ClpS is a bacterial adapter protein that delivers substrates to the ATP-dependent Clp protease. The site considered here spans several strands and the neighbouring helices and loops, mixing hydrophobic side chains with charged ones.

Target sequence: MDRKKTPYMAKPLADDETREKDRLAPLYWVVMHNDPVTTMDFVVNIIMKVFSIDYNDAVDIMYNIHNDGLEYITLMPLERAEMKVEQVHLAARRLNYPLTCTIEPEQA

Starting nanobody: QLQLVESGGGLVQAGGSLRLSCTASGSARIMGWFRQGPGKEREFVAVIILSNGDTYYVDSVKGRFTISRDNAKNTLYLQMNSLKSEDTAVYYCAAYSRRTPRKRYWGKGTRVTVSS

In silico complex, binder last:
């Protein structure tokens, strides 16, 4: 969505315009990134526990993160994605792991 | 390549029910339904995350539509109840493969017409 094309009505954009954020996409990817510190076992366990993904799929995702630098974990609505990312970060930081997730709109 | 074939579209009276099917030719991680009504952009309807069974719906269909999957038959379903004229659209099956998770594959679509 190109914000420069929005007419210069500063506010109403929300539209209610708080919905403009929701209109970027109905669903968002949670993306997990590789780092040199977080252990493979922790990555597998966090994928299983936070995202309810079974062991075999979690292991495949972990190897893709390791080999490709990142992997797309799953899709969900934005607010749920934000909550899940926070859960991952809190669990990782308790162990001093820099494991990081990001969120991006689903699109072709 | 992931090939998707939809079926089950047709003409139905408002208030009626219809079940769409989509058969996939390969492994998918995520499958869903989108629709494009007359003069409208294609919009998200429902998705199922195959790894854990989570489902998400656009608000306008919640409580009326149910997405489900028969893993043994590699078939996705959309049960549509309490149909309304605004549900008239071409319905597309969509999927994300395990190998190319960002690439969205589409079926050819199946037409649903809801008459009042």
């Amino acid at each position: 969505m190109d914000r420069k094309k929005t007419p210069y009505m500063a506010k109403p954009l929300a539209d209610d315009e708080t919905r403009e954020k929701d209109r970027l996409a109905p669903l968002y990817w949670v993306v997990m990134h590789n780092d040199p510190v977080t252990t493979m076992d922790f990555v597998v366990n966090i994928i299983m526990k936070v995202f309810s993904i079974d062991y075999n799929d979690a292991v495949d995702i972990m190897y893709n993160i390791h080999n490709d630098g990142l992997e797309y974990i799953t899709l969900m609505p934005l607010e749920r994605a934000e909550m899940k990312v926070e859960q991952v970060h809190l669990a990782a930081r308790r162990l001093n792991y820099p494991l990081t997730c990001t969120i991006e709109p689903e699109q072709a | 390549q992931l090939q998707l074939v939809e079926s089950g579209g047709g003409l139905v009276q408002a208030g009626g029910s219809l079940r769409l099917s989509c058969t996939a030719s390969g492994s998918a991680r995520i499958m869903g339904w989108f629709r494009q009504g007359p003069g409208k952009e294609r919009e998200f309807v429902a998705v199922i995350i195959l790894s854990n069974g989570d489902t998400y719906y656009v608000d306008s269909v919640k409580g009326r539509f149910t997405i489900s999957r028969d893993n043994a038959k590699n078939t996705l379903y959309l049960q549509m109840n309490s149909l309304k004229s605004e549900d008239t659209a071409v319905y597309y099956c969509a999927a994300y493969s395990r190998r190319t998770p960002r690439k969205r594959y589409w079926g050819k679509g199946t037409r649903v017409t809801v008459s009042s």

Every structure and effect on binding described here is a computer prediction rather than a measurement. Residues are numbered sequentially along each chain, without an antibody numbering scheme.

At the start, the binder's first loop, CDR1, rests Ile30 on target Trp29 and Leu75. Its CDR2 region sets Tyr56 against target Leu27, Met76, Pro77 and Arg80, while CDR3 reaches target Trp29, Asp57, Tyr72 and Glu106. Each variant is made from, and compared with, the best design so far.

Q: What do I49M and S51F do in CDR2?

A: The variant ranks higher, and both edits are carried forward. Binder Met49 settles against target Leu75, which isoleucine only grazed. Binder Phe51 keeps serine's contact with target Ile53 and adds Thr74. Fuller packing may help in this setting, though neither edit is tested alone.

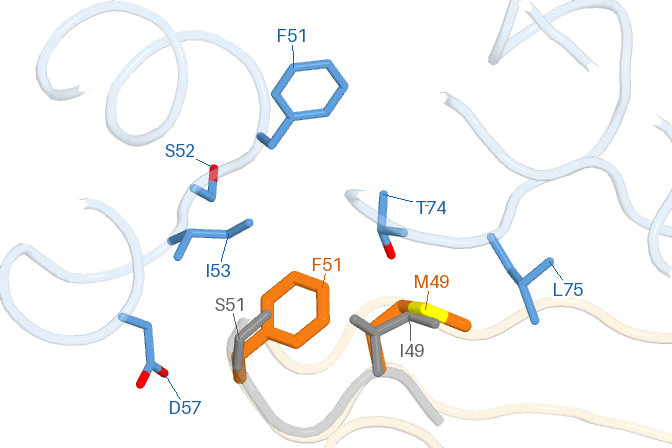
S51F and I49M near target Ile53, Thr74 and Leu75, with old side chains gray, new ones orange and target residues blue. These views use one predicted model apiece and draw its polar contacts as dashes; the text counts only contacts that most of the models share.

Q: What about I30V in CDR1 with R102F in CDR3?

A: The modelled interaction gets much weaker. The shorter binder Val30 holds target Leu75 but loses Trp29. Binder Phe102 still lies against target Tyr72, but cannot make arginine's hydrogen bond to it or the salt bridge to target Glu104. Either loss could matter.

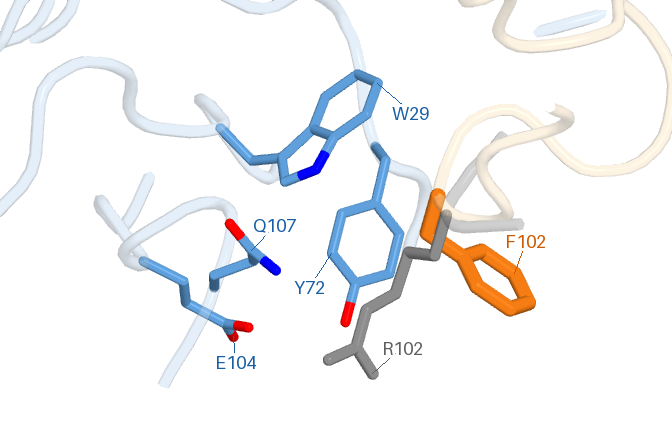
R102F beside target Trp29, Tyr72 and Glu104.

Q: How do N52D, R98K and P101L fare across CDR2 and CDR3?

A: This variant ranks far lower. The binder shifts position, and its Asp52 loses asparagine's hydrogen bond to the backbone of target Phe51. Binder Lys98 pairs with target Asp57 but drops Asp60, while binder residue 101 moves from target Tyr72 to Glu71.

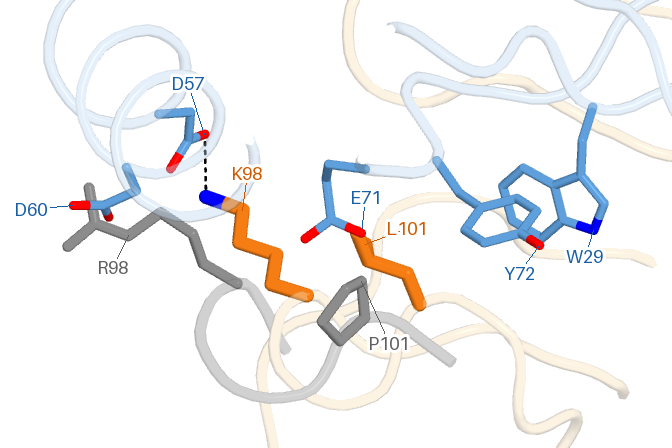
P101L and R98K with target Asp57, Asp60, Glu71 and Tyr72.

Q: What follows from M49Y, Y56Q and R98K?

A: By the model, binding becomes much less likely. No reliable arrangement emerges, so the new contacts are unknown. Removing the binder's Tyr56 ring from target Met76, Pro77 and Arg80 may be costly, as may putting a bulky tyrosine beside target Leu75.

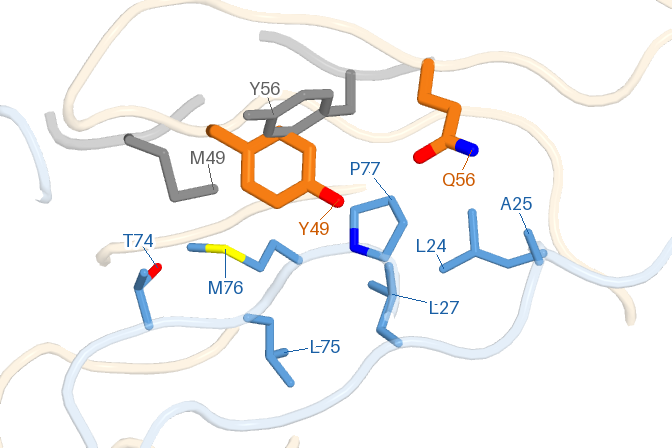
Y56Q and M49Y near target Leu27, Leu75, Met76 and Pro77.

Q: What happens with D54Q in CDR2 and R104H in CDR3?

A: The result is far inferior by the score. Binder residue 54 only skims target Arg80 before and after. Binder His104 replaces a salt bridge to target Glu106 with a hydrogen bond and loses the bond to target Gln107's backbone. Histidine is mostly neutral, so it plausibly suits this acidic spot less than arginine.

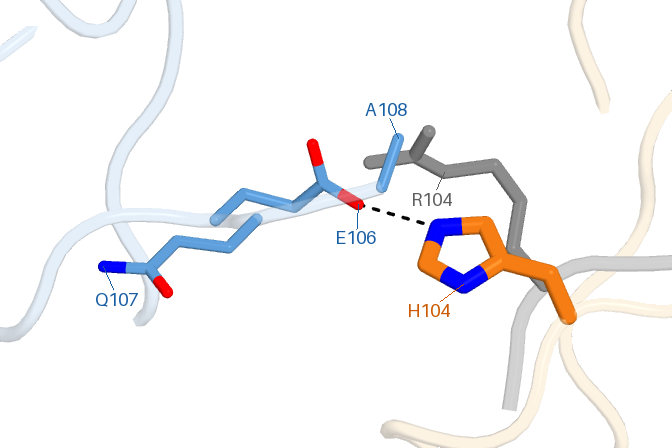
R104H beside target Glu106, Gln107 and Ala108.

Q: Where do M49I, F51S and R98E leave the design?

A: It ranks much lower. The two reversions loosen packing on target Leu75, Ile53 and Thr74. Binder Glu98 loses arginine's salt bridges to target Asp57 and Asp60, whose negative charges probably repel it.

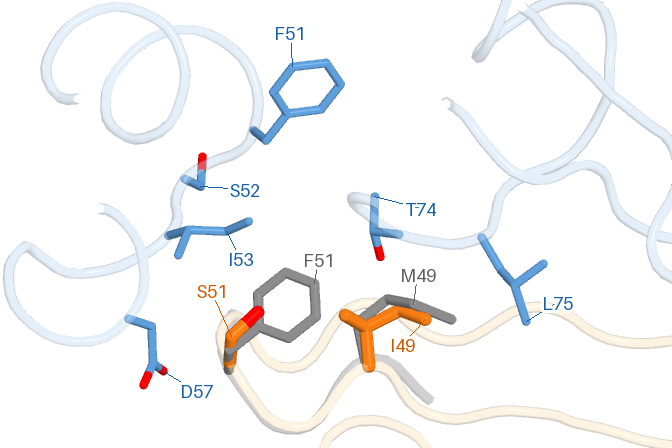
F51S and M49I with target Ile53, Thr74 and Leu75.

Q: And F51S combined with N52D and K103E?

A: The predicted interaction weakens sharply. Binder Ser51 only brushes target Ile53, where phenylalanine sat snugly, and binder Asp52 loses the hydrogen bond to target Phe51's backbone. Binder residue 103, in CDR3, has no lasting target contact in either form.

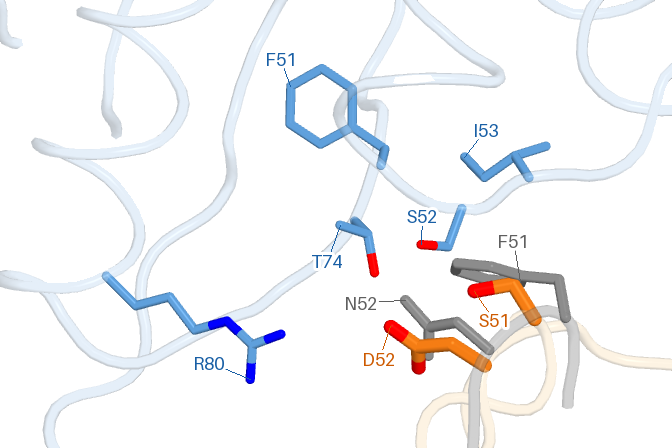
F51S and N52D near target Phe51, Ser52 and Ile53.

Q: What comes of replacing two tyrosines through Y56A and Y96K?

A: The variant is far less likely to bind, by the model, which cannot place it reliably. Binder Tyr56 had covered target Met76 and Pro77 and bonded to Arg80. Binder Tyr96 had covered target Trp29 and Leu75 and bonded to Glu106. Losing both rings probably removes too much support.

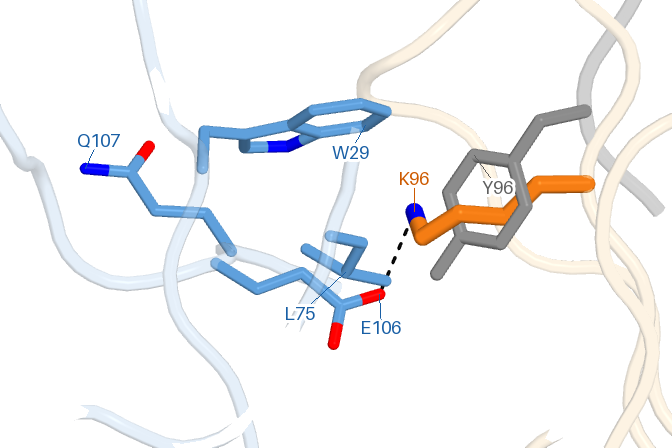
Y96K with target Trp29, Leu75 and Glu106.

Q: How does the design respond to M49I, Y96R and P101L?

A: Its rank is about unchanged, and the edits are not kept. Binder Ile49 still meets target Leu75. Binder Arg96 gives up target Leu75 but retains Trp29 and forms a salt bridge with Glu106, perhaps standing in for tyrosine. Binder residue 101 trades target Tyr72 for Trp29.

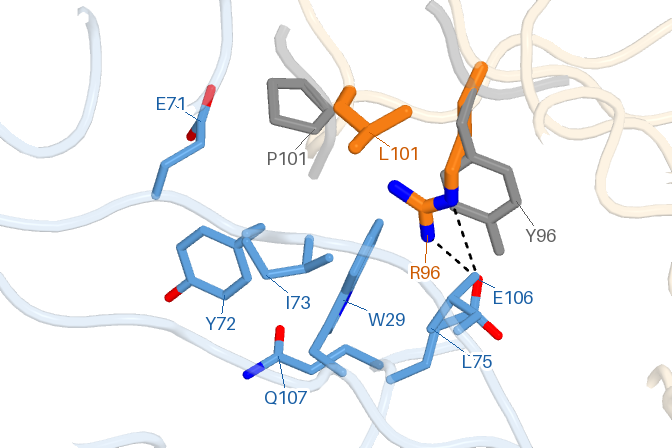
Y96R and P101L among target Trp29, Tyr72, Leu75 and Glu106.

Q: What do Y96N, R98K and P101L do within CDR3?

A: The modelled interaction gets weaker. Binder Leu101 again reaches target Trp29, but the short binder Asn96 hardly reaches target Trp29 or Glu106, and binder Lys98 lacks the bridge to target Asp60. Beside the previous variant, this suggests that reach at binder positions 96 and 98 matters.

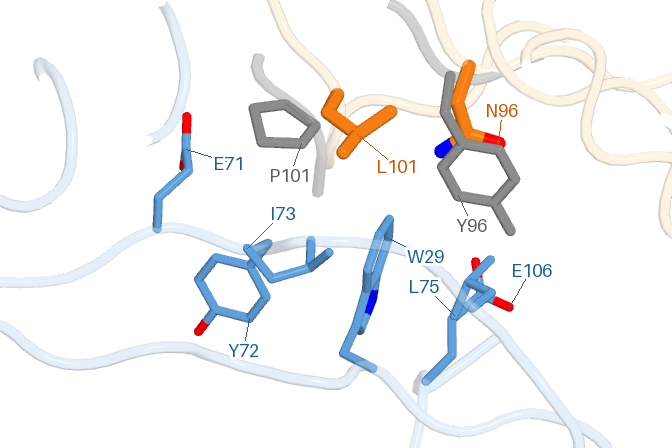
Y96N and P101L near target Trp29, Tyr72 and Glu106.

Q: What about R99L, P101L and K103E in the same loop?

A: This variant is superior by the score and becomes the best design so far. Where proline touched only target Tyr72, binder Leu101 nestles against target Trp29, Tyr72 and Ile73, a natural setting for a hydrophobic side chain. Binder residue 99, previously unengaged, gains a hydrogen bond from its backbone to target Asn64. Binder Glu103 makes no stable contact. Earlier variants containing P101L did not improve, so the gain may depend on its neighbours.

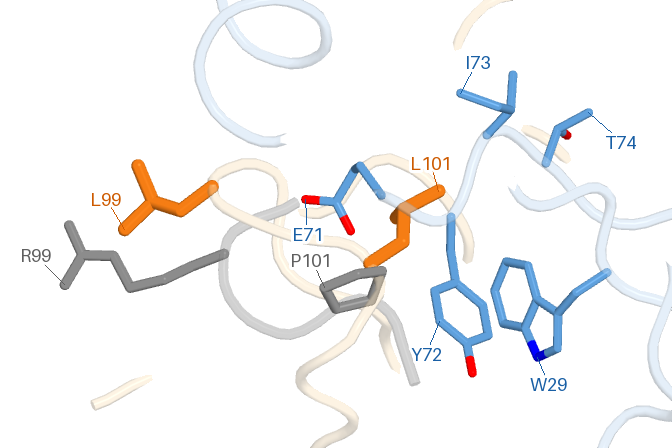
P101L and R99L with target Trp29, Tyr72 and Ile73.

Q: How do F51S and N52D fare on this background?

A: The pair ranks far lower. Binder Ser51 gives up firm packing on target Ile53, and binder Asp52 only grazes target Phe51 and Ser52. Binder Asn52 had no stable contact here to lose, so local contacts explain the drop poorly. Farther away, binder Thr100 loses its hydrogen bond to target Glu71.

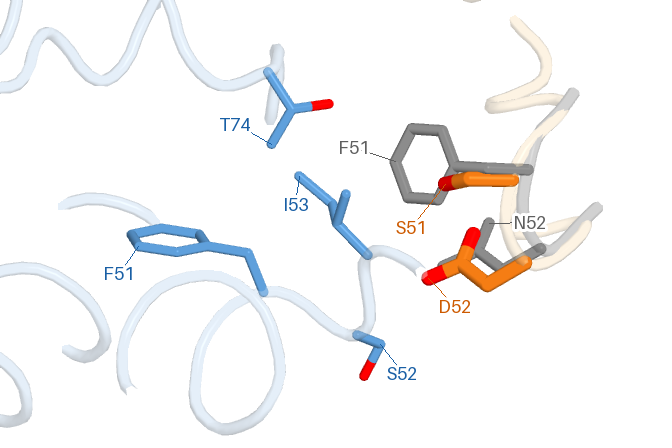
F51S and N52D beside target Phe51, Ser52, Ile53 and Thr74.

Q: What is the effect of Y56M, L101I and R104Y?

A: Binding is much less likely, by the model, and no trustworthy placement is found. The edits remove the binder side chains that bonded to target Arg80 and Glu106, and reshape the one against target Trp29, Tyr72 and Ile73. Their individual costs cannot be separated.

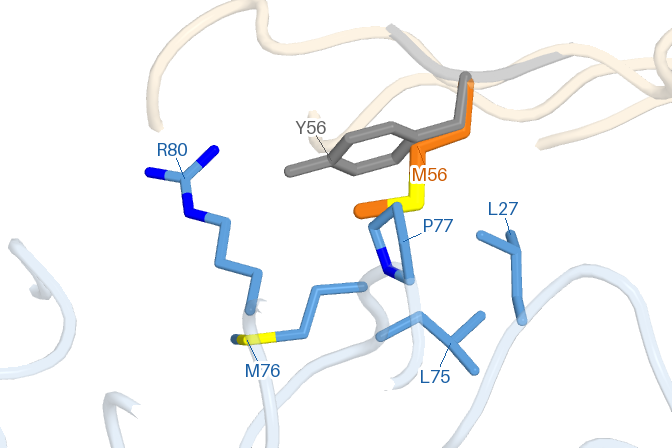
Y56M, with the variant laid onto the earlier design's pose, near target Leu27, Met76, Pro77 and Arg80.

Q: What happens when CDR3 takes L101H and R102N?

A: The variant is inferior by the score. Binder His101 leaves leucine's hydrophobic patch and hydrogen-bonds to target Glu71. Binder Asn102 touches target Trp29 and Tyr72 but lacks arginine's salt bridges to target Asp68 and Glu71. The new contacts apparently do not make up for the old.

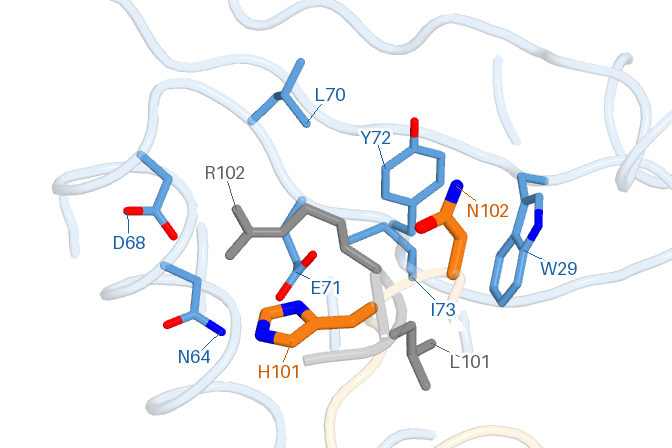
L101H and R102N among target Trp29, Asp68, Glu71 and Tyr72.

Q: And when it takes T100S and L101Q?

A: The modelled interaction becomes far weaker. Binder Ser100 preserves the hydrogen bond to target Glu71, whereas binder Gln101 loses target Tyr72 and Ile73 and scarcely meets Trp29. A polar amide in place of leucine is the likelier cause.

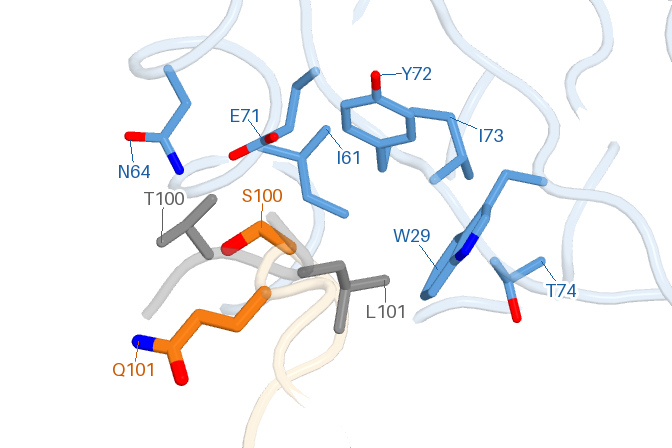
L101Q and T100S with target Trp29, Glu71, Tyr72 and Ile73.

Q: Where do Y56R, R98G and R102P lead?

A: They lead to a much lower rank, with no dependable binding geometry. The binder gives up the arginines that paired with target Asp57, Asp68 and Glu71, while its new Arg56 could repel target Arg80. Glycine and proline may also alter the shape of CDR3.

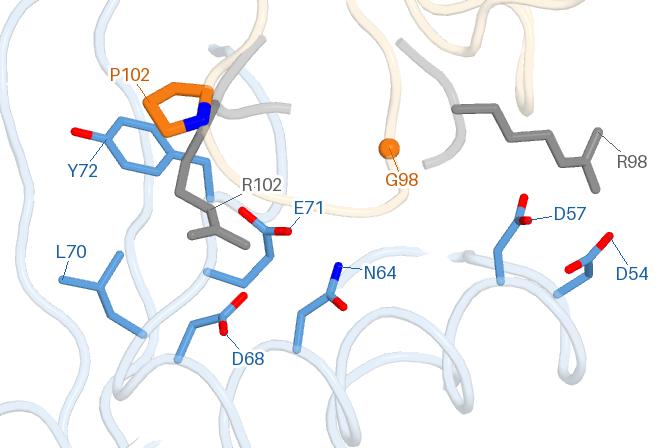
R102P and R98G, with the variant laid onto the earlier design's pose, near target Asp57, Asp68, Glu71 and Tyr72.

Q: How does R29K in CDR1 combine with Y96G?

A: The model finds this variant far less likely to bind and leaves its position uncertain. Binder Arg29 had lain along target Asp57 and Ile61 and bonded to the Ile73 backbone, which lysine may not reproduce. Binder Gly96 has no side chain to offer target Trp29 or Glu106.

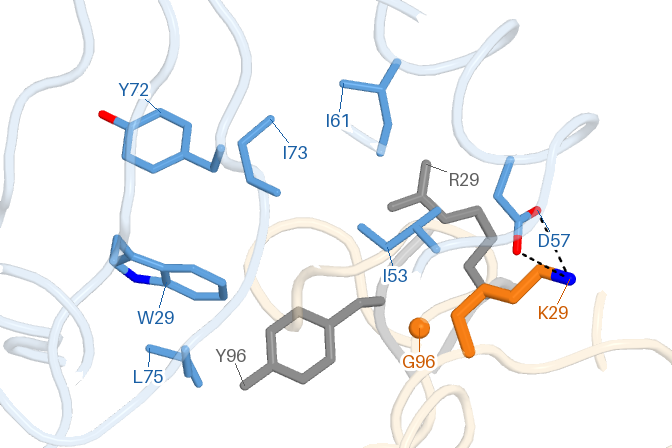
R29K and Y96G with target Trp29, Asp57, Ile61 and Ile73.

Q: What do Y56I and R102E change?

A: The design is greatly inferior by the score. Binder Ile56 keeps the packing on target Leu27, Met76 and Pro77 but cannot hydrogen-bond to Arg80. Binder Glu102 disengages, probably repelled by target Asp68 and Glu71, and neighbouring CDR3 contacts with target Asn64, Glu71 and Trp29 also disappear.

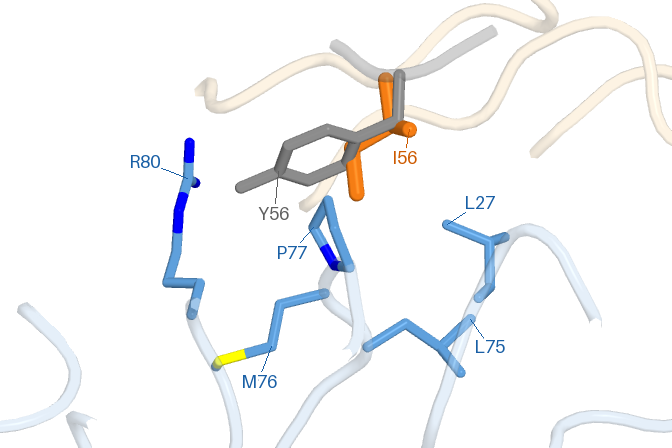
Y56I beside target Leu27, Met76, Pro77 and Arg80.

Q: What happens with M49I and F51S as a pair?

A: The variant ranks higher, and both reversions are kept. Binder Ile49 only grazes target Leu75, and binder Ser51 only brushes target Ile53, where the larger residues had packed. These lighter contacts do not explain the gain. The value of bulk here seems to depend on the rest of the binder, whose CDR3 has changed since that bulk was added.

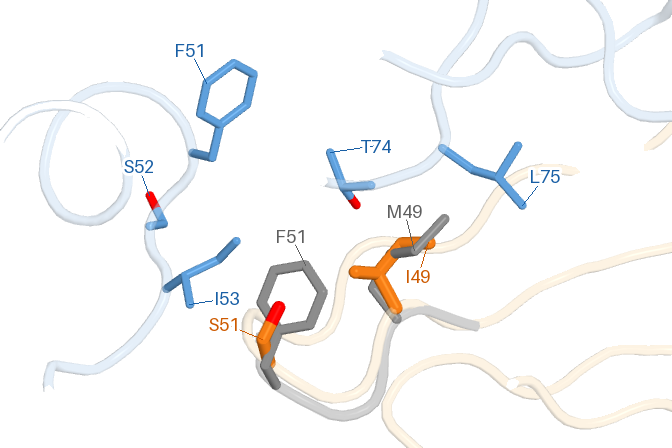
F51S and M49I near target Ser52, Ile53, Thr74 and Leu75.

That variant is the best design overall. It ranks far above the start and differs from it only by R99L, P101L and K103E.

Final sequence: QLQLVESGGGLVQAGGSLRLSCTASGSARIMGWFRQGPGKEREFVAVIILSNGDTYYVDSVKGRFTISRDNAKNTLYLQMNSLKSEDTAVYYCAAYSRLTLRERYWGKGTRVTVSS

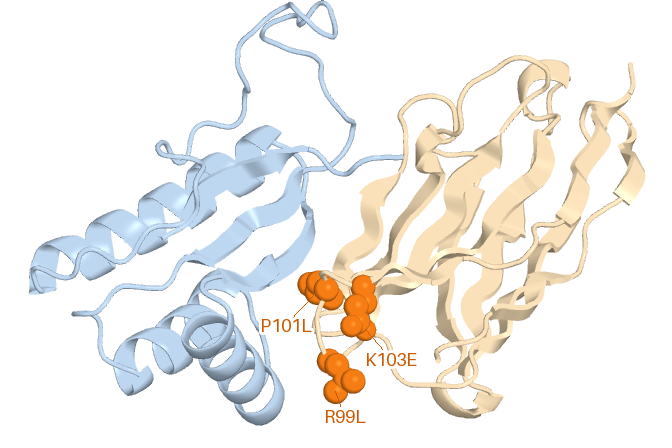
The whole final complex, with the target pale blue, the binder pale orange and the side chains from R99L, P101L and K103E as orange spheres.

The predictions favor a binder that covers this target's hydrophobic strand surface and meets the surrounding acids with positive charge. In the centre, they favor binder Leu101 on target Trp29, Tyr72 and Ile73, accompanied by binder Leu99 and Glu103, whose separate contributions are unknown. Binder Ile30 and Tyr96 also cover target Trp29. Binder position 96 seems to need a long side chain that can also bond to target Glu106: tyrosine or, in one combination, arginine.

Around that centre, the favored pairings are binder Arg98 with target Asp57, binder Arg102 with target Asp68 and Glu71, and binder Arg104 with target Glu106, while binder Arg29 holds the backbone of target Ile73. Binder Tyr56 combines packing on target Leu27, Met76 and Pro77 with a hydrogen bond to Arg80, and every variant replacing it ranks far lower. With the final CDR3, binder Ile49 and Ser51 are preferred to the bulkier pair.

The predictions argue against removing or reversing those arginine charges, and against giving the binder a polar residue at 101, a small one at 96 or aspartate at 52. Because the edits always come in groups, each of these preferences is an inference from combinations.